The target is the bacterial transcriptional regulator MraZ: MPGTETNEVIYYNSLFHHGVDEKRRVQIPAKWRPSQPDVEFTLILWPNGAQPDACLMVLPPAEMAALAEKIRQMSFADPKASALRRLLGSKSASCSLDKGGRICIPESMAKAVGIDKEAVMVGLVDRFEIWNPERYETVSAVDAALLPEAFKLI

The starting design is a 66-residue minibinder: SKDKRFLRGIKADIDRNVSRLNKSDDSDKIFRWLGQAQGDVAKGLKYAKKRLGPEMSYEDVLAYVQ

Computed backbone of the complex, before any changes:
């Protein structure tokens, strides 16, 4: 009997710089590619600091399902929950890898986060992000300044 | 030098905003100070690339002002 391939665990470790082609395709590192080629990731325009569309958050299916379940549990009357539901409904897109291991970023999303000819893919262990390289340089510098206090959380 | 003094001032501003956000539980203030720190990094990088060389990274700035 086939196993539950949608429950494959991939650890998104490391950081990769890649070119983005004219069709807005970016090659996903081989170690991050699911065994099944039809697995769908969810791209979400994600805020950081004062930037409402700072990067693309990329969720594998298990993490998207977990997020959706958390959203489902929230009250429709809560304005914060309504805002988050609209984010997931209006600022996300599904994608899968092509035969070359590439994903295609929708044009509106690439423009919103400032991705043109190059991208940085940042592993977050259970998911990853796709960034404009100059913007990520700024964000990562502040992250480095936070790191001494952040290690106290673990 | 004048360049070191300017970049040290930028670093001090960054450190101040990072300290503020580490001490706060107010999400609006945390996002504001994070944005200010990121803006100051961008300002420092722009200055350093213009004055000290186009290939300056933020790590290079930190070493330069040390």

The site on MraZ is a helical stretch presenting E137, T138, V139, A141, V142, A145, L146 and E149, together with a loop carrying N48, G49 and A50. The binder faces it with residues from three helices. All structures and changes in binding described here are computational predictions, and none has been checked by measurement.

Trial 1 makes F31N in binder helix 2, where the phenylalanine only grazes target G49. The short version is that binding likely improves, so this variant becomes the parent sequence, on which further mutations are made. The asparagine brushes target G49 and A50. Such light contacts explain little, though a small polar residue may suit this edge better than a poorly buried ring.

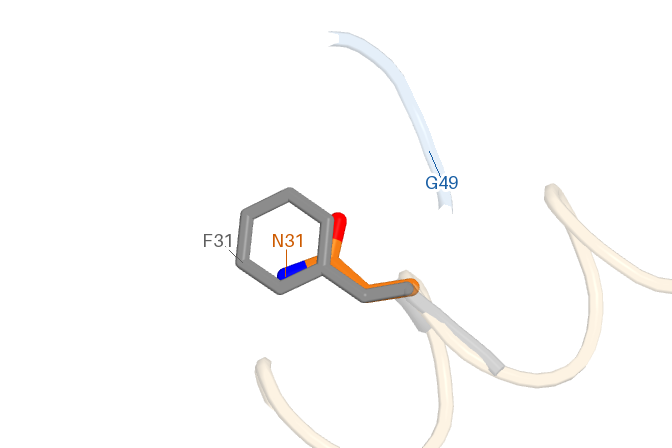
F31N beside target G49, with the old side chain gray, the new one orange and target residues blue. The close-ups each come from a single predicted structure, whose polar contacts are dashed; a bond that most other predictions lack is treated as absent in the text.

Trial 2 makes V41N, changing a helix 2 valine that rests against target T138 and A141. Relative to the parent sequence, the mutation is predicted to strongly disfavor complex formation, and V41 stays. The variant cannot be placed on the target with confidence. Burying an amide against a largely nonpolar patch probably costs hydrogen bonds to water that nothing repays.

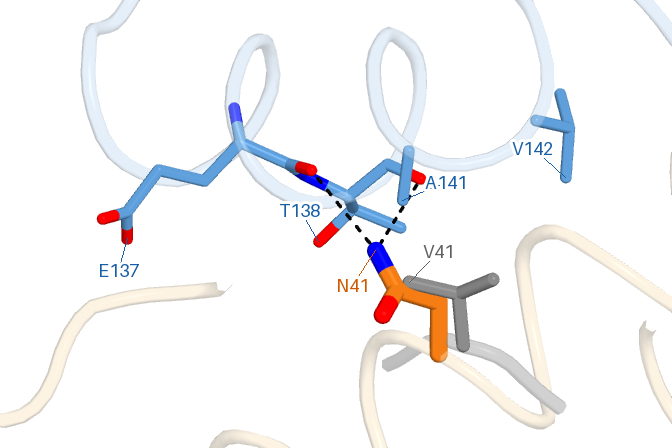
V41N with target E137, T138, A141 and V142.

Trial 3 makes L21I in helix 1, where the leucine meets target L146. Predicted binding surpasses that of the parent sequence, and I21 is carried forward. The isoleucine still meets L146, while binder Q38 shifts its packing from target T138 to V139. A side chain branched at the beta carbon may seat the helices more favorably.

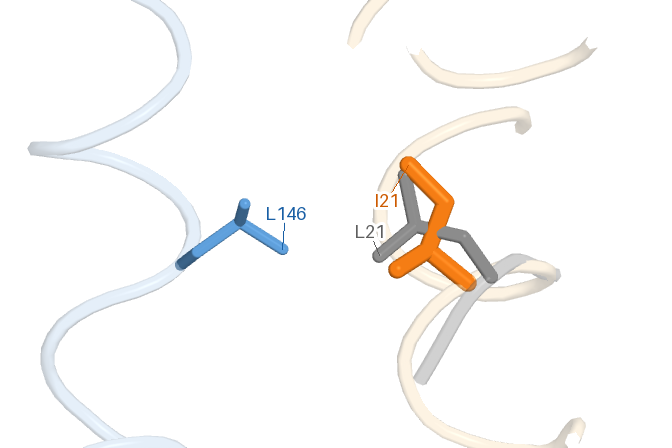
L21I beside target L146.

Trial 4 puts V41N into the sequence that now carries I21, with the valine still against target T138 and A141. The result is a large loss of predicted affinity, and the valine is retained. Again no reliable bound arrangement emerges, which supports the idea that this position needs a nonpolar side chain.

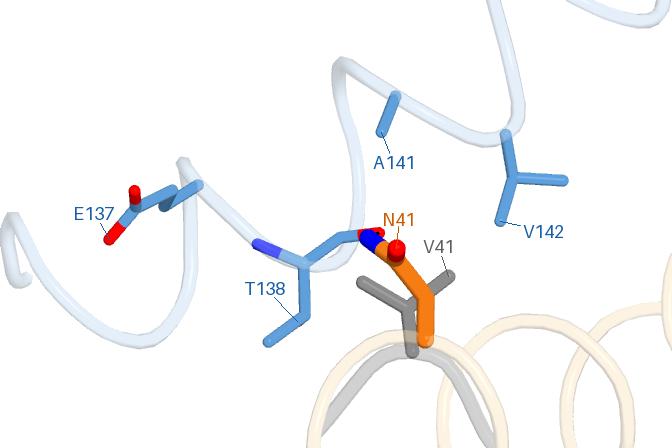
V41N among target E137, T138, A141 and V142.

Trial 5 makes V18K, at a helix 1 valine lying against target A145. This binder is expected to hold the target far less tightly, so V18 remains. The lysine touches A145 and hydrogen bonds to its backbone, but binder L34 comes away from target G49. The new bond presumably cannot pay for fitting a long, charged side chain into a nonpolar contact.

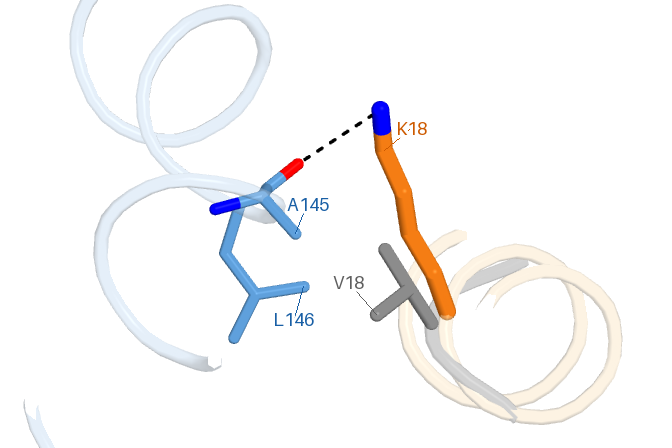
V18K with target A145 and L146.

Trial 6 makes Y58W in helix 3, where the tyrosine lies against target A141 and makes a backbone hydrogen bond to target E137. The modelled complex is stabilized, and W58 joins the parent sequence. Tryptophan keeps the A141 contact without the hydrogen bond, so its broader ring may simply cover the small alanine better.

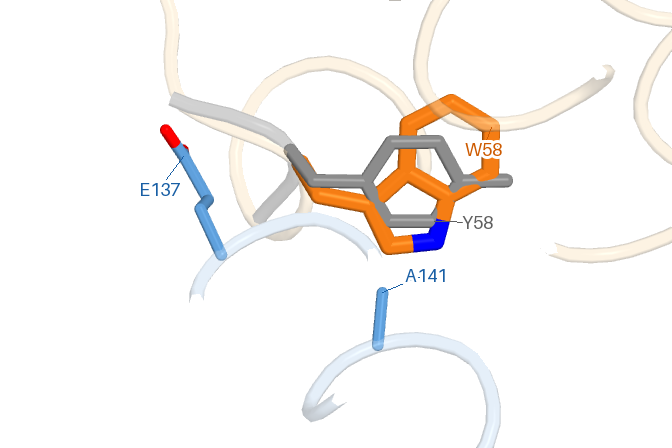
Y58W with target E137 and A141.

Trial 7 makes N31L, at the asparagine that skims target G49 and A50. In short, binding is likely worse, and N31 stays. Leucine only grazes G49, and binder L34 loses contact with target V142. Since asparagine outranks both phenylalanine and leucine, polarity seems to be what suits this position beside the loop.

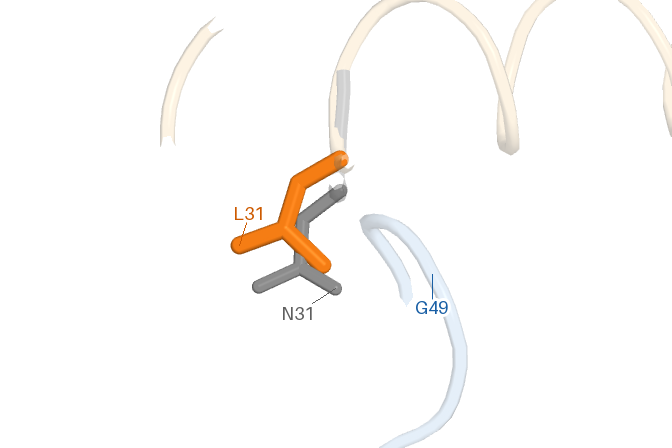
N31L beside target G49.

Trial 8 makes A37L in helix 2, where the alanine's methyl group sits against target V142. In the prediction, this heavily disfavors the complex relative to the parent sequence, which keeps A37. Leucine reaches target V142 and L146, and binder V41 also picks up V142. However, binder L34 loses target G49 and V142, and binder Q38 loses target V139. The extra bulk probably acts as a wedge between closely fitted helices.

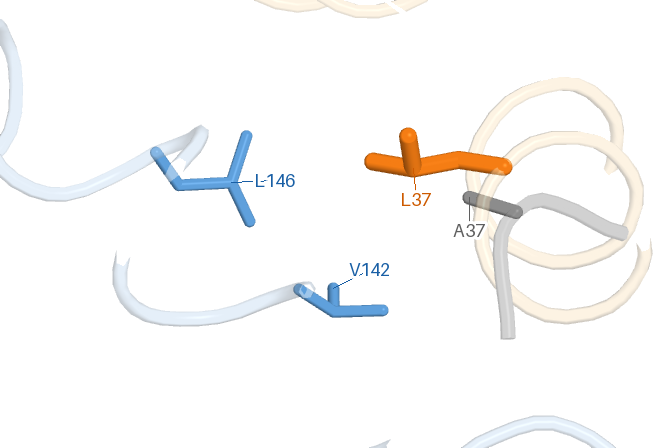
A37L with target V142 and L146.

Trial 9 makes Q38N, at a helix 2 glutamine that hydrogen bonds to target N48 and lies across target V139 and V142. Computed binding trails far behind that of the parent sequence, so Q38 is kept. Asparagine trades all of these contacts for packing against target T138. Binder N31 settles onto target G49, while binder L34 loses G49 and V142. With one methylene fewer, the amide apparently cannot reach the loop.

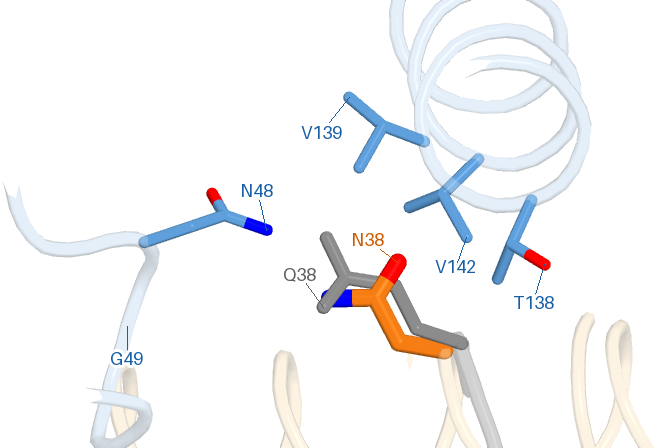
Q38N with target N48, G49, T138, V139 and V142.

Trial 10 makes N22Y in helix 1, where the asparagine contacts target E149. Predicted affinity falls, and the mutation is dropped. Tyrosine also contacts E149 and binder N31 closes onto target G49, but the salt bridge from binder K49 to target E137 disappears. The ring may nudge the binder out of its preferred seating.

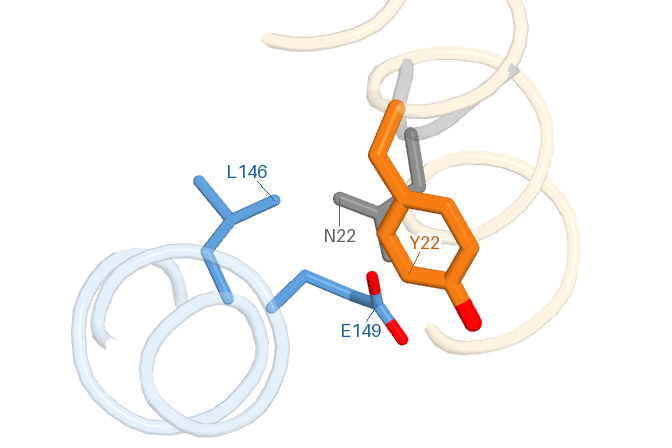
N22Y with target L146 and E149.

Trial 11 makes I21V, shortening the side chain that meets target L146. This binder is expected to bind about as tightly as the parent sequence, which keeps I21. Valine preserves the L146 contact and the beta branch, which may be what matters here. Binder N31 gains packing against target G49, binder L34 loses target G49 and V142, and binder K49 loses its salt bridge, so these shifts alone are a poor guide to the outcome.

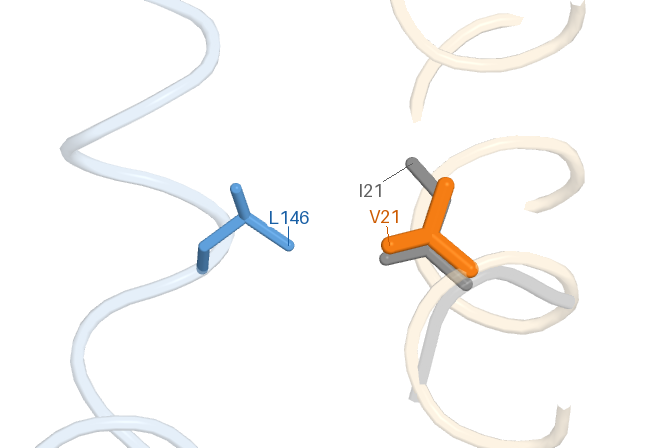
I21V beside target L146.

Trial 12 makes K49R, at the helix 2 lysine that forms a salt bridge with target E137. Modelling gives a more stable complex, and R49 is carried forward. Arginine bridges to the same glutamate, so the contacts do not explain the gain, though its flat guanidinium group may pair better with the carboxylate.

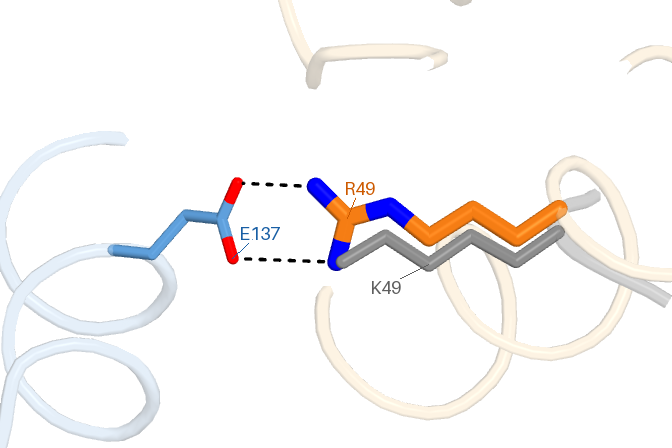
K49R beside target E137.

Trial 13 makes S19D, at a helix 1 serine with no persistent contact with MraZ. The upshot is likely no change in binding, and S19 stays. Aspartate does not engage the target either, so its charge is probably too far away to matter.

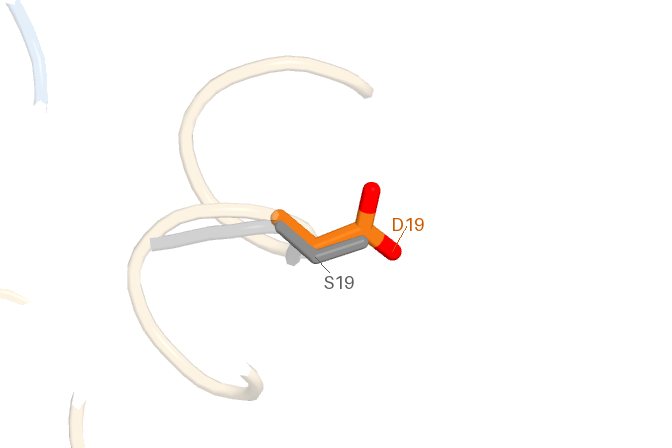
S19D, with no target residue close enough to be drawn.

Trial 14 makes R49L, replacing the arginine paired with target E137. Compared with the parent sequence, the mutation is predicted to disfavor complex formation, and R49 remains. Leucine finds no lasting contact with the target, and the missing charge pair is the likely cost.

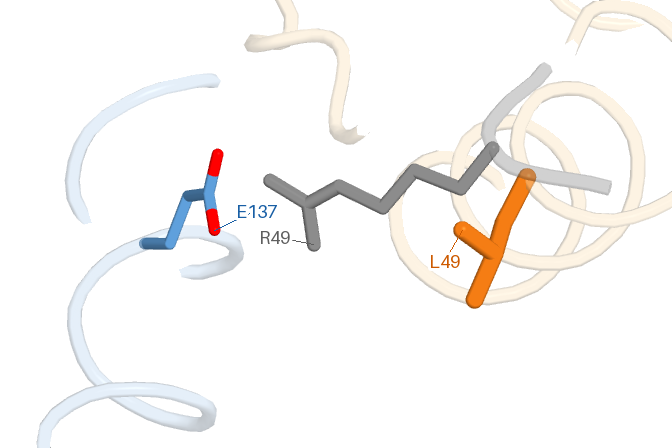
R49L beside target E137.

Trial 15 makes R16E, reversing the charge of a helix 1 residue that has no regular partner on the target. Predicted binding resembles that of the parent sequence, so R16 is left in place. The glutamate also stays clear of MraZ, suggesting that charge here has little bearing on the interface.

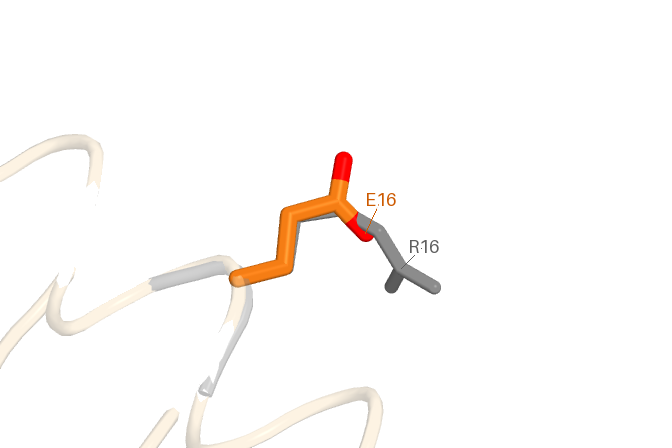
R16E, with no target residue near enough to be shown.

Trial 16 makes L45A in helix 2, where the leucine leans on target E137. This gives a loss of predicted affinity, and L45 is retained. Alanine makes no sustained contact, probably because it is too short to reach the glutamate's aliphatic stem.

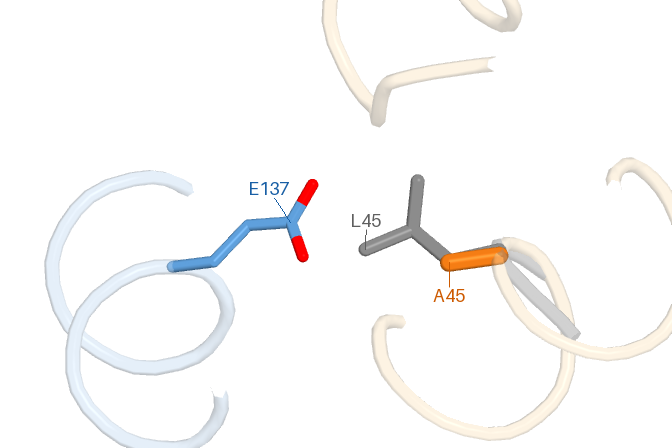
L45A beside target E137.

Trial 17 puts N22Y into the sequence that now carries R49, with the asparagine still against target E149. The variant is expected to bind less tightly, and N22 stays. Tyrosine now touches target L146 as well as E149, and no contact is lost elsewhere. The contacts therefore do not explain the drop, and the salt bridge lost in trial 10 is unlikely to be the whole story there.

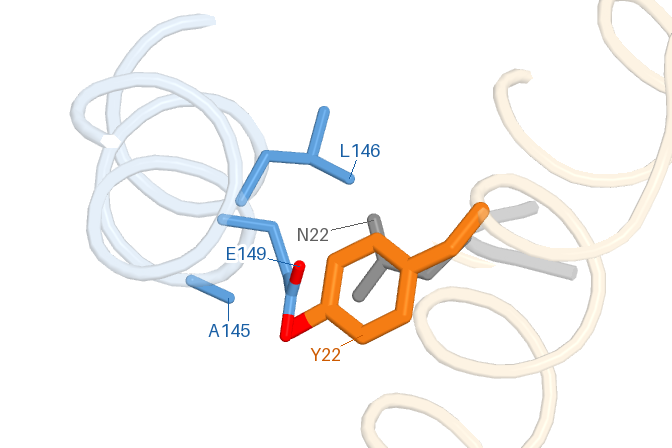
N22Y with target A145, L146 and E149.

The best design carries L21I, F31N, K49R and Y58W, has a confidently modelled interface, and is predicted to bind far better than the start: SKDKRFLRGIKADIDRNVSRINKSDDSDKINRWLGQAQGDVAKGLKYARKRLGPEMSWEDVLAYVQ

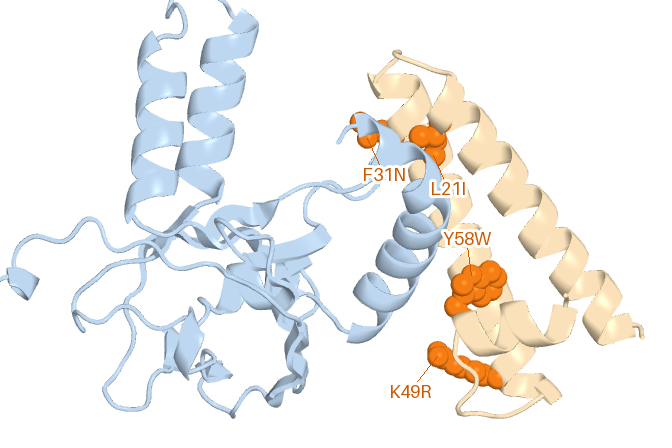
The whole final complex, with the target pale blue, the binder pale orange and the side chains that differ from the start as orange spheres.

For this face of MraZ, the predictions favor a closely fitted nonpolar center. That means binder V18 against target A145 and L146, a small A37 against target V142, and V41 against target T138 and A141. Around these, they favor a beta-branched isoleucine or valine at binder position 21 for target L146, and tryptophan at 58 over target A141. Binder Q38 appears to need its full length to hydrogen bond to target N48 while covering V139 and V142. Target E137 is best served by leucine at binder position 45 and a positive charge at 49, preferably arginine. Binder L34 also contacts target G49, although no trial varies it.

At the edges, the predictions prefer asparagine to the larger, more hydrophobic residues tried at binder positions 22 and 31, and they are indifferent to acidic residues at 16 and 19. The changes they penalize most are a charged or polar side chain at 18 or 41, extra bulk at 37 and a shorter reach at 38.